The target is a phasin domain-containing protein from Acinetobacter, and the binder is a small designed protein of 73 residues.

Target sequence: MGAQMKVEAKTYNAGDLADAYSEMLERNESIGYMLQVLQNEITLLPKLTGLDEIYFQSITRCFGVIEQLSYDNMQRMASSAEKFEEQFKKGYKALK

Starting binder sequence: MDEAVKRAVRSYQESSGRLASILDELDELVAEMYRRVPGDPSLEKGVRLVRSMKRNVDEEQEILAELAAALEP

In silico complex, binder last:
Amino acid sequence: MGAQMKVEAKTYNAGDLADAYSEMLERNESIGYMLQVLQNEITLLPKLTGLDEIYFQSITRCFGVIEQLSYDNMQRMASSAEKFEEQFKKGYKALK
Amino acid sequence: MDEAVKRAVRSYQESSGRLASILDELDELVAEMYRRVPGDPSLEKGVRLVRSMKRNVDEEQEILAELAAALEP
């Protein structure tokens, strides 16, 4: 049933929106975790491999940007989730 | 409220696009390091981690595109 064409589903209730934002929150949390693991993995690489320091400067900049973007997304998602939950309650009442 | 939700979705699309760009840059950096030190287990893991992060952003962008389409028309 969930196979194919998505084009037909133009209606999103507040519950569908809450579910979508919950999945996006989970994905941002997973990115943050994977970034932390990557940081731990490459911390000793300059000593072990002789790689140029410039790679680690660039990577550190990327880490900072990724962390900031992930934090900003989570803040917005939390605010939106509260609004979607309230809309869901109103929509559910209206249908009854 | 619909307008606030639409604005939020657009803001997320912009932020997710920036995240995708930075992950592409990180991907190139880790891949270049791996070419210089082939077989290094930390760099192999790093390549896989960046790939997984990019996959998560791709799926997030798909959700956002569906939301935008559902809310804009």
């Amino acid at each position: 049933m969930g196979a194919q064409m998505k084009v037909e589903a133009k209606t999103y209730n507040a519950g569908d929106l809450a579910d979508a934002y919950s999945e996006m929150l989970e994905r941002n949390e997973s990115i943050g975790y994977m970034l932390q693991v990557l940081q731990n993995e490459i911390t000793l690489l300059p000593k072990l491999t002789g790689l140029d320091e410039i790679y680690f400067q660039s990577i550190t900049r990327c880490f900072g940007v990724i962390e900031q973007l992930s934090y900003d997304n989570m803040q917005r998602m939390a605010s939106s989730a509260e609004k979607f939950e309230e809309q869901f309650k109103k929509g559910y009442k209206a249908l009854k | 409220m619909d307008e606030a939700v639409k604005r939020a979705v657009r803001s997320y699309q912009e932020s997710s696009g920036r995240l995708a760009s930075i992950l592409d840059e990180l991907d190139e950096l880790v891949a270049e390091m791996y070419r210089r030190v082939p077989g290094d287990p930390s760099l192999e893991k790093g390549v896989r981690l960046v790939r997984s992060m990019k996959r998560n952003v791709d799926e997030e962008q798909e959700i956002l595109a569906e939301l935008a389409a559902a809310l804009e028309p």

Every structure and every change in binding described here was computed, not measured.

The first trial makes one edit, N56F, on the binder's second helix. N56 hydrogen-bonds to the target's R27 and packs against R27 and I31. The N56F variant of the binder is predicted to engage the target about as strongly as the incumbent, the starting design, which therefore stays. F56 still covers R27 and I31 and now reaches the target's S30 and M34 too. Perhaps the added greasy contact roughly pays for the lost hydrogen bond.

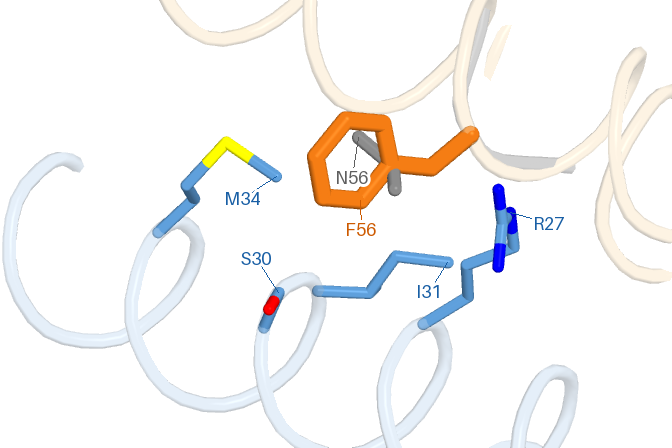
N56F beside the target's R27, S30, I31 and M34, with the old side chain in gray, the new one in orange and the target in blue. Only one of the repeated predictions is pictured each time, with dashes for its possible hydrogen bonds; the text counts only contacts that most of the models share.

The next trial combines A8K, I22M, R36I and M53I. On the binder's first helix, A8 only grazes the target's Y21, I22 sits against C62, V65 and I66, and R36 packs on L51 and Y55 while hydrogen-bonding to Y55. On the second helix, M53 nestles among I31, M34 and L35. With these four edits, the binder may well bind the target far less avidly, by prediction, and the incumbent stays. The model can't place the new side chains reliably, so there are no contacts to explain the drop, and no single edit can be blamed.

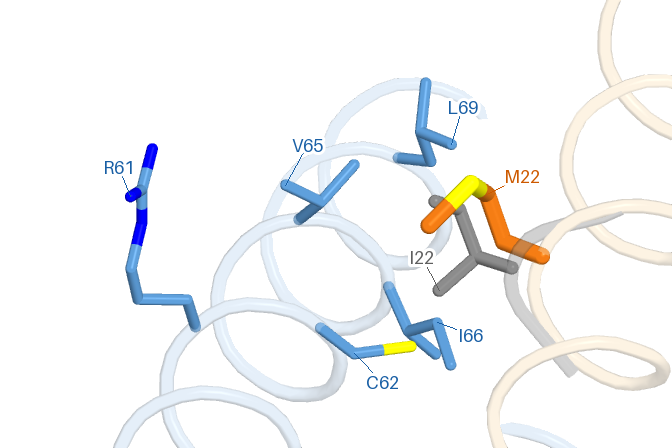
I22M beside the target's R61, C62, V65, I66 and L69.

Another set of four follows: Y12F, L49V, E59A and L67F. The binder's Y12 packs on the target's Y21 and R76, and its side chain hydrogen-bonds to the backbone of R76. L49 touches M34, V37 and L38; E59 forms a salt bridge with R27, though E23 lies nearby with the same charge; L67 rests on the target's Y12 and A20. If these edits are introduced into the binder, binding to the target is predicted to weaken, so the incumbent is kept. F12 and F67 each gain neighbors, but V49 keeps only M34 and A59 has no charge to offer R27. Those two losses may outweigh the new aromatic contact, though the edits were never separated.

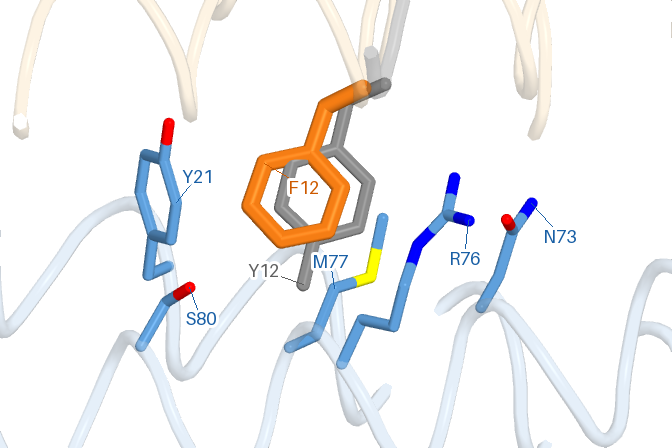
Y12F beside the target's Y21, N73, R76, M77 and S80.

The fourth trial brings L23Y, K45H, L49W and S52N. In the incumbent, L23 packs on the target's I66, K45 pairs with the acidic E41, L49 covers M34, V37 and L38, and S52 touches M34. In the variant with all four edits, the interaction with the target is predicted to be greatly weakened, and the incumbent stays. No trustworthy placement emerges for any of the four new residues. Two bulky aromatic rings arriving at once may be hard to fit, but that is only a guess.

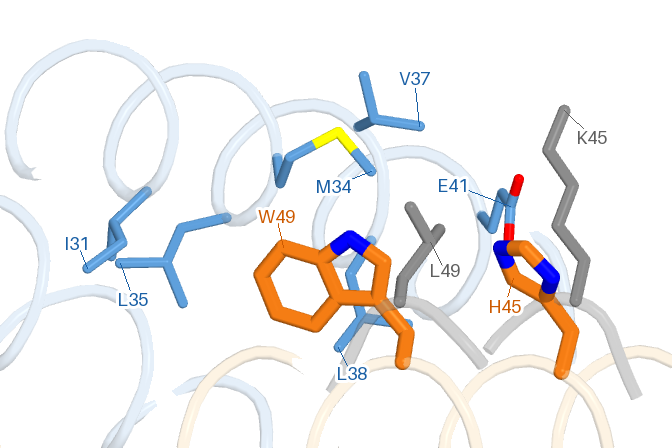
L49W and K45H beside the target's I31, M34, L35, V37, L38 and E41.

Next come L23V, M53L, N56I and I63W. L23 and M53 have the contacts already described, N56 bonds to R27 and packs on R27 and I31, and I63 sits against the target's A20, E23 and M24. Engagement of the target by this four-edit variant is predicted to wane sharply, leaving the incumbent in place. V23 no longer holds a steady contact, and I56 swaps R27 for M34. L53 and W63 keep their old neighbors, with L53 adding L38. The shorter V23 and the nonpolar I56 plausibly cost something, yet the listed contacts look too mild to account for so large a fall.

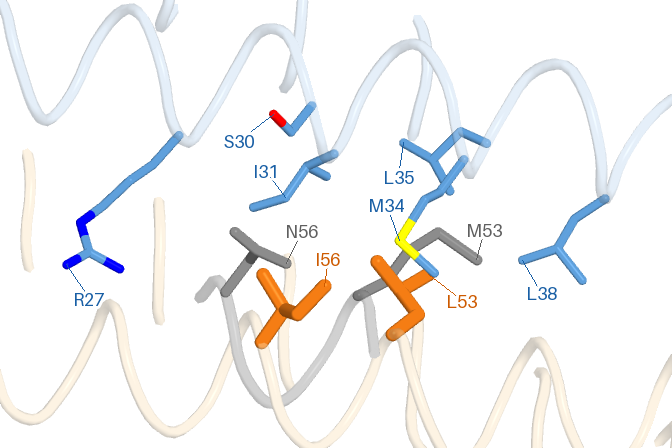
M53L and N56I beside the target's R27, S30, I31, M34, L35 and L38.

The sixth trial pairs L43V with M53F, both on the second helix. L43 packs on the target's L45, while M53 fills the space beside I31, M34 and L35. Judged against the incumbent, this variant's hold on the target is predicted to be far looser, and the incumbent remains. The new side chains have no dependable position in the model. A rigid ring may suit this spot less well than methionine's flexible chain, but the pair leaves open which edit matters.

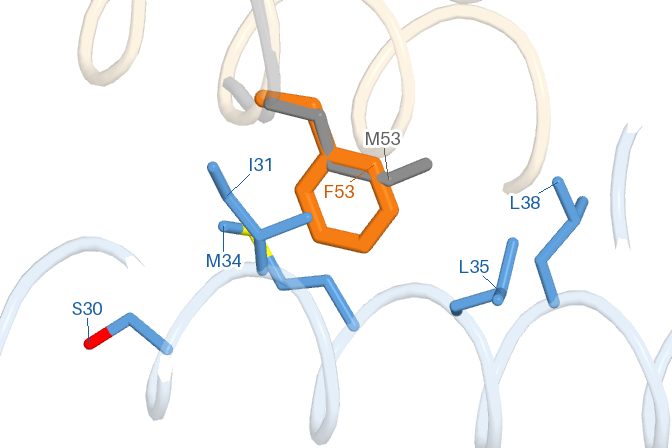
M53F, laid onto the earlier design's pose, beside the target's S30, I31, M34, L35 and L38.

Now L43V is tried alone, with L43 again starting from its contact with the target's L45. The L43V variant of the binder is predicted to engage the target about as strongly as the incumbent does, and the incumbent is unchanged. V43 still packs on L45, although the binder's M33 loses Y55 and its V37 loses L51. A slightly smaller greasy residue seems sufficient here. That throws suspicion for the previous trial's collapse onto M53F, alone or in combination with L43V.

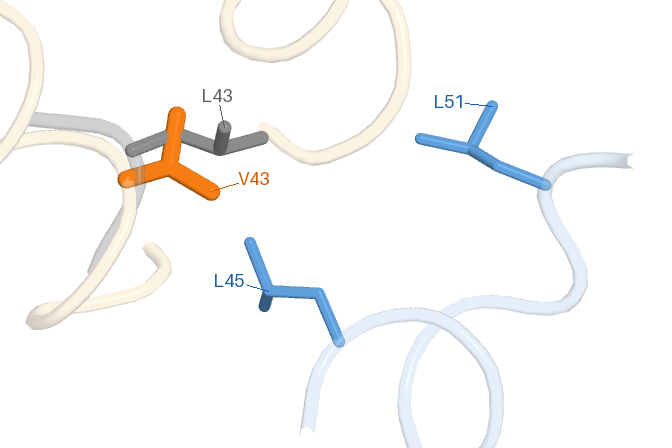
L43V beside the target's L45 and L51.

The eighth trial joins L29Q and R36L on the first helix. L29 lies against the target's S58 and I59; R36 packs on L51 and Y55 and hydrogen-bonds to Y55. With L29Q and R36L, the binder may well bind the target less avidly, according to the prediction, so the incumbent stays. Both new residues touch the same neighbors as before, but L36 cannot make the hydrogen bond. Q29 also sets a polar group against I59, so either change could contribute.

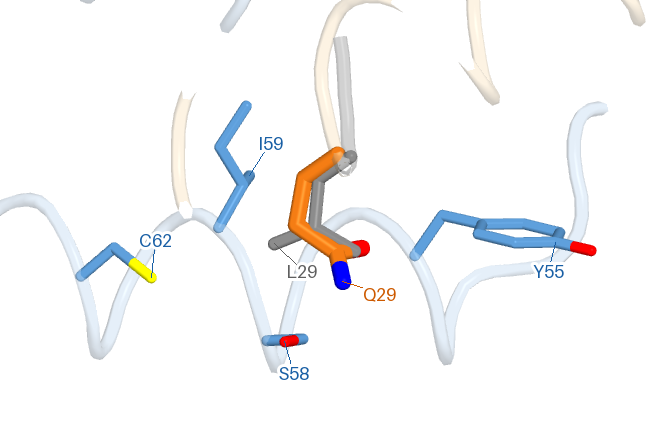
L29Q beside the target's Y55, S58, I59 and C62.

S15D comes next, on the first helix, where S15 hydrogen-bonds to the target's N73. If S15D is introduced into the binder, binding to the target is predicted to stay about the same, and the incumbent is retained. D15 gives up N73 and forms a salt bridge with the target's R76. One polar contact has replaced another, which may be why little changes.

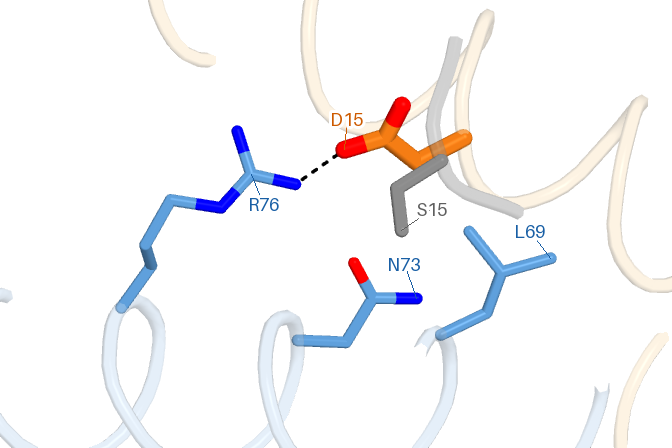
S15D beside the target's L69, N73 and R76.

The tenth trial returns to two familiar positions with L29E and R36I. As before, L29 packs on the target's S58 and I59, and R36 on L51 and Y55 with a hydrogen bond to Y55. In the variant with both edits, the interaction with the target is predicted to be weakened, and the incumbent stays. E29 and I36 keep the packing partners, but the bond to Y55 is gone and the binder's M33 loses L51. A charged side chain facing I59 is a likely burden, though the R36 edit again clouds the verdict.

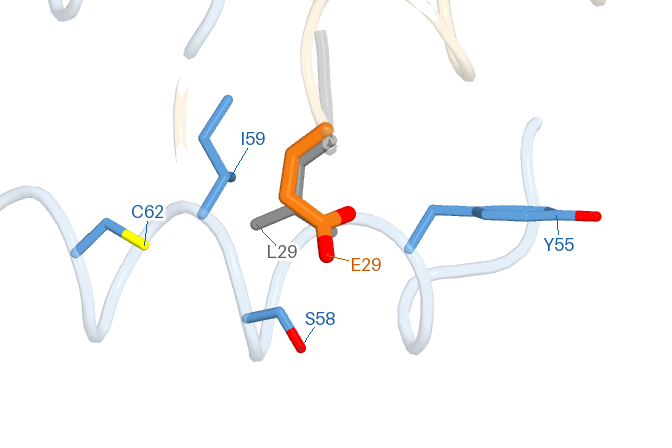
L29E beside the target's Y55, S58, I59 and C62.

S15R puts the opposite charge at position 15, again replacing a serine that hydrogen-bonds to the target's N73. Engagement of the target by the S15R variant is predicted to intensify, and S15R is carried forward in a new incumbent. R15 forms a salt bridge with the target's D72 and packs along R76, despite the like charge there. Hydrogen bonds from the binder's S11 and E66 drop out. The long, positive side chain probably gains by reaching an acidic partner.

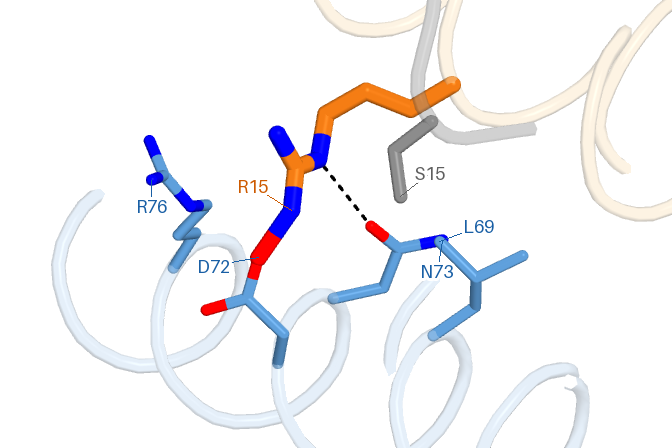
S15R beside the target's L69, D72, N73 and R76.

With R15 in place, four large aromatics go in together: I22W, V50F, N56W and I63Y. I22 packs on the target's C62, V65 and I66, V50 just brushes L38, N56 lies on R27 and I31, and I63 contacts A20, E23 and M24. Judged against the incumbent, the four-edit variant's hold on the target is predicted to be far looser, so the incumbent stands. None of the new rings has a credible position in the model. Crowding is a reasonable suspicion, since all four side chains grew, but the contacts cannot confirm it.

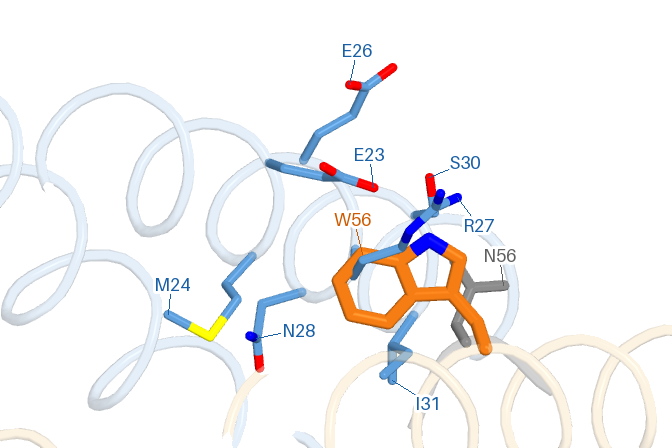
N56W, laid onto the earlier design's pose, beside the target's E23, M24, E26, R27, N28, S30 and I31.

The next set is L19I, E32A, V37F and M53L. L19 packs on the target's I66 and L69, E32 on Y55, and M53 on I31, M34 and L35, while V37, in the loop between the binder's helices, touches T49 and L51. The variant with these edits is predicted to engage the target far less strongly than the incumbent does, and the incumbent stays. The modelled placement is too uncertain to read contacts from, so the cause remains unassigned. M53L has now appeared in two losing sets, never by itself.

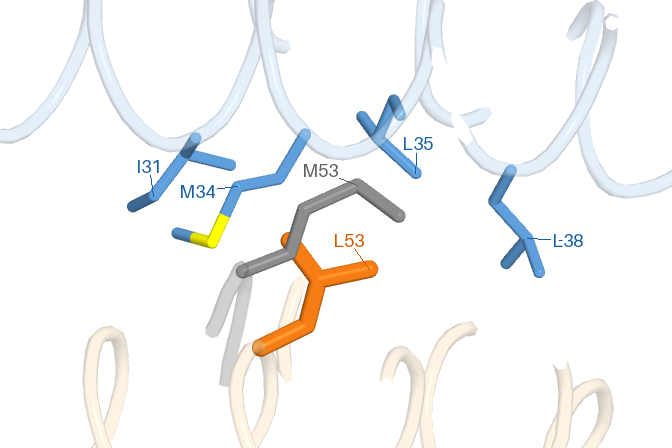
M53L beside the target's I31, M34, L35 and L38.

Y12F then returns, this time with L67M. The binder's Y12 packs on the target's Y21, R76 and M77 and hydrogen-bonds to the backbone of R76; L67 packs on the target's Y12 and A20. With Y12F and L67M, the binder may well bind the target more avidly, by prediction, and both edits enter the new incumbent. F12 keeps its packing without the hydrogen bond, while M67 adds the target's Y21 and M24. The longer, flexible methionine may account for the gain, but the two edits arrived together.

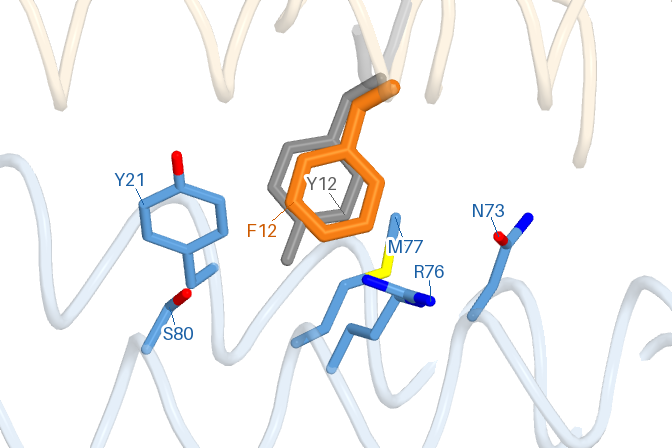
Y12F beside the target's Y21, N73, R76, M77 and S80.

The reverse edit, F12Y, helps to separate them. F12 packs on the target's Y21, R76 and M77. If F12Y is introduced into the binder, binding to the target is predicted to stay about the same, and the incumbent keeps F12. Y12 retains all three neighbors and hydrogen-bonds to the backbone of R76 and M77. The hydroxyl apparently adds little net benefit, which suggests that L67M supplied most of the previous gain.

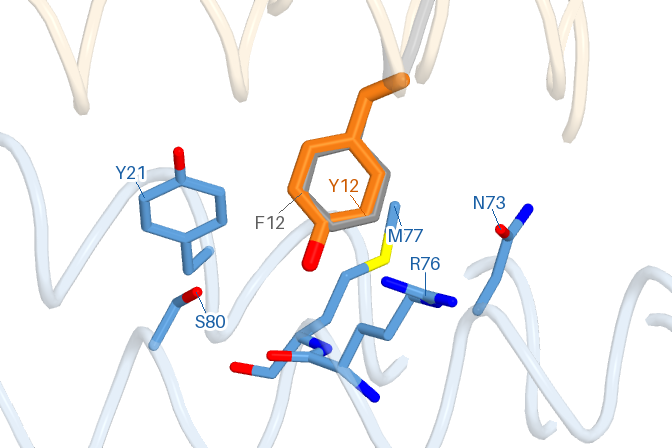
F12Y beside the target's Y21, N73, R76, M77 and S80.

E60H is a single edit on the second helix. E60 packs on the target's M24 and M77 and hydrogen-bonds to N28. In the E60H variant, the interaction with the target is predicted to be severely weakened, and the incumbent stays. H60 hydrogen-bonds to the backbone of M24 and still touches M24 and N28, but loses M77 and the hydrogen bond to N28. That lost bond may matter, though it hardly seems enough to explain the size of the drop.

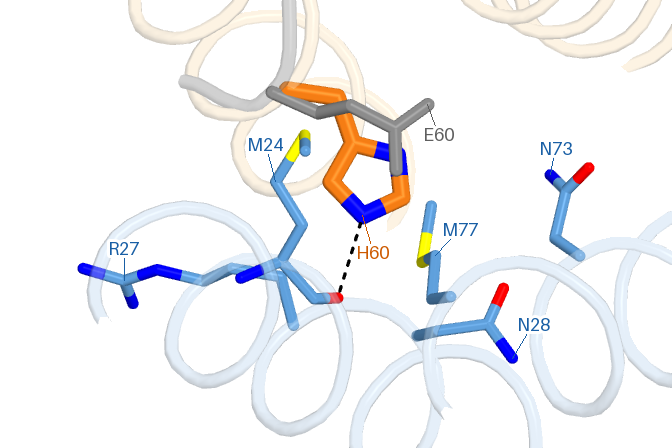
E60H beside the target's M24, R27, N28, N73 and M77.

V9I adds a little bulk on the first helix, where V9 only skims the target's Y21. Engagement of the target by the V9I variant is predicted to persist essentially unchanged, and the incumbent keeps V9. I9 makes the same glancing contact, so a small effect is unsurprising at this edge of the interface.

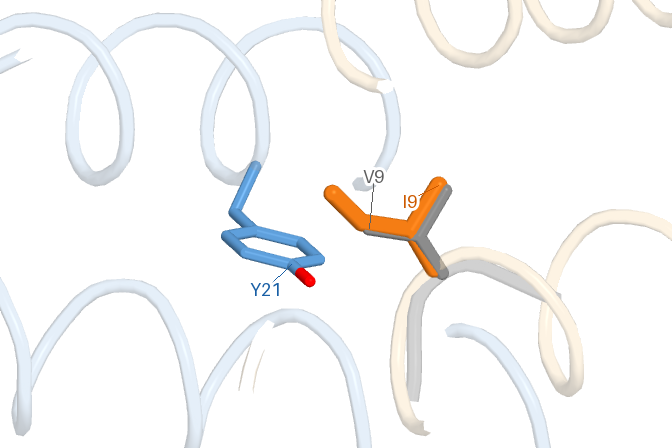
V9I beside the target's Y21.

The following trial makes four edits: A8G, S16V, E60Q and P73Q. A8 grazes the target's Y21, S16 and the terminal P73 have no steady contact, and E60 packs on M24 and M77 with a hydrogen bond to N28. Judged against the incumbent, this variant's hold on the target is predicted to be firmer, and all four edits are carried forward. Q60 keeps the bond to N28 and packs on M24 and R27, V16 comes near N73 and M77, and Q73 settles on A9. G8 changes nothing visible, and the binder's L19 loses L69. Glutamine's neutral polar group suits the bond to N28, but credit for the gain can't be divided among the four.

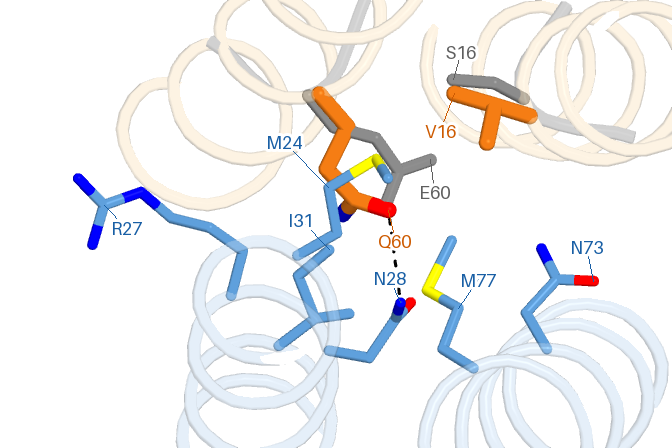
E60Q and S16V beside the target's M24, R27, N28, I31, N73 and M77.

N56L and E72S are tried together on the second helix. N56 packs on the target's R27 and I31, and E72 has no steady contact. The variant with both edits is predicted to engage the target about as strongly as the incumbent does, so neither edit is adopted. L56 adds S30 and M34, S72 remains free of the target, and the binder's L23 loses I66. Extra greasy contact at position 56 again seems to bring no clear net gain.

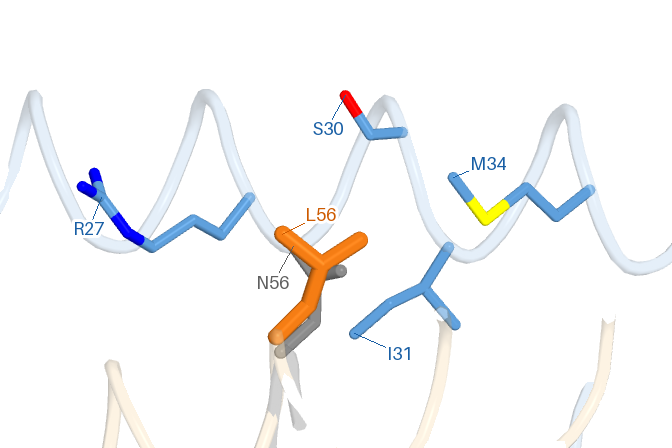
N56L beside the target's R27, S30, I31 and M34.

The overall best is therefore the incumbent from the trial before this one, carrying A8G, Y12F, S15R, S16V, E60Q, L67M and P73Q. It is predicted to bind far better than the starting design.

Final binder sequence: MDEAVKRGVRSFQERVGRLASILDELDELVAEMYRRVPGDPSLEKGVRLVRSMKRNVDEQQEILAEMAAALEQ

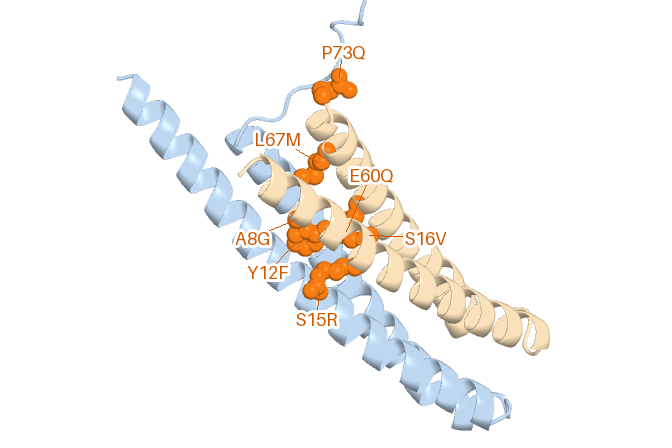
The whole final complex, with the target in pale blue, the binder in pale orange and the side chains that differ from the start as orange spheres.

What this target wants, according to the predictions, is a two-helix binder with a greasy core and well-chosen polar contacts around it. On the binder's first helix, I22, L26, L29 and M33 cover a nonpolar strip that includes the target's I59, C62 and I66. On the second, L49, M53 and I63 cover M24, I31, M34 and L38. The predictions favor keeping M53: isoleucine, leucine and phenylalanine all appeared in losing sets, and phenylalanine is the most directly implicated. They also favor leaving L29 nonpolar and R36 intact, although those two were only ever changed together. Large aromatics at 22, 49 and 63 are poor bets, but they too were tested only in groups.

Around that core, position 15 favors a long positive side chain that can reach the target's D72; a negative one there was merely neutral. Position 60 favors glutamine or glutamate, each able to hydrogen-bond to N28, and histidine is best avoided. Position 12 accepts either phenylalanine or tyrosine, while methionine looks favorable at 67. Position 56 tolerates asparagine or phenylalanine, and probably leucine, so it offers little to gain. Valine at 43 and isoleucine at 9 are also tolerated. The benefit of G8, V16 and Q73 remains unassigned, so each would need testing alone before becoming a rule.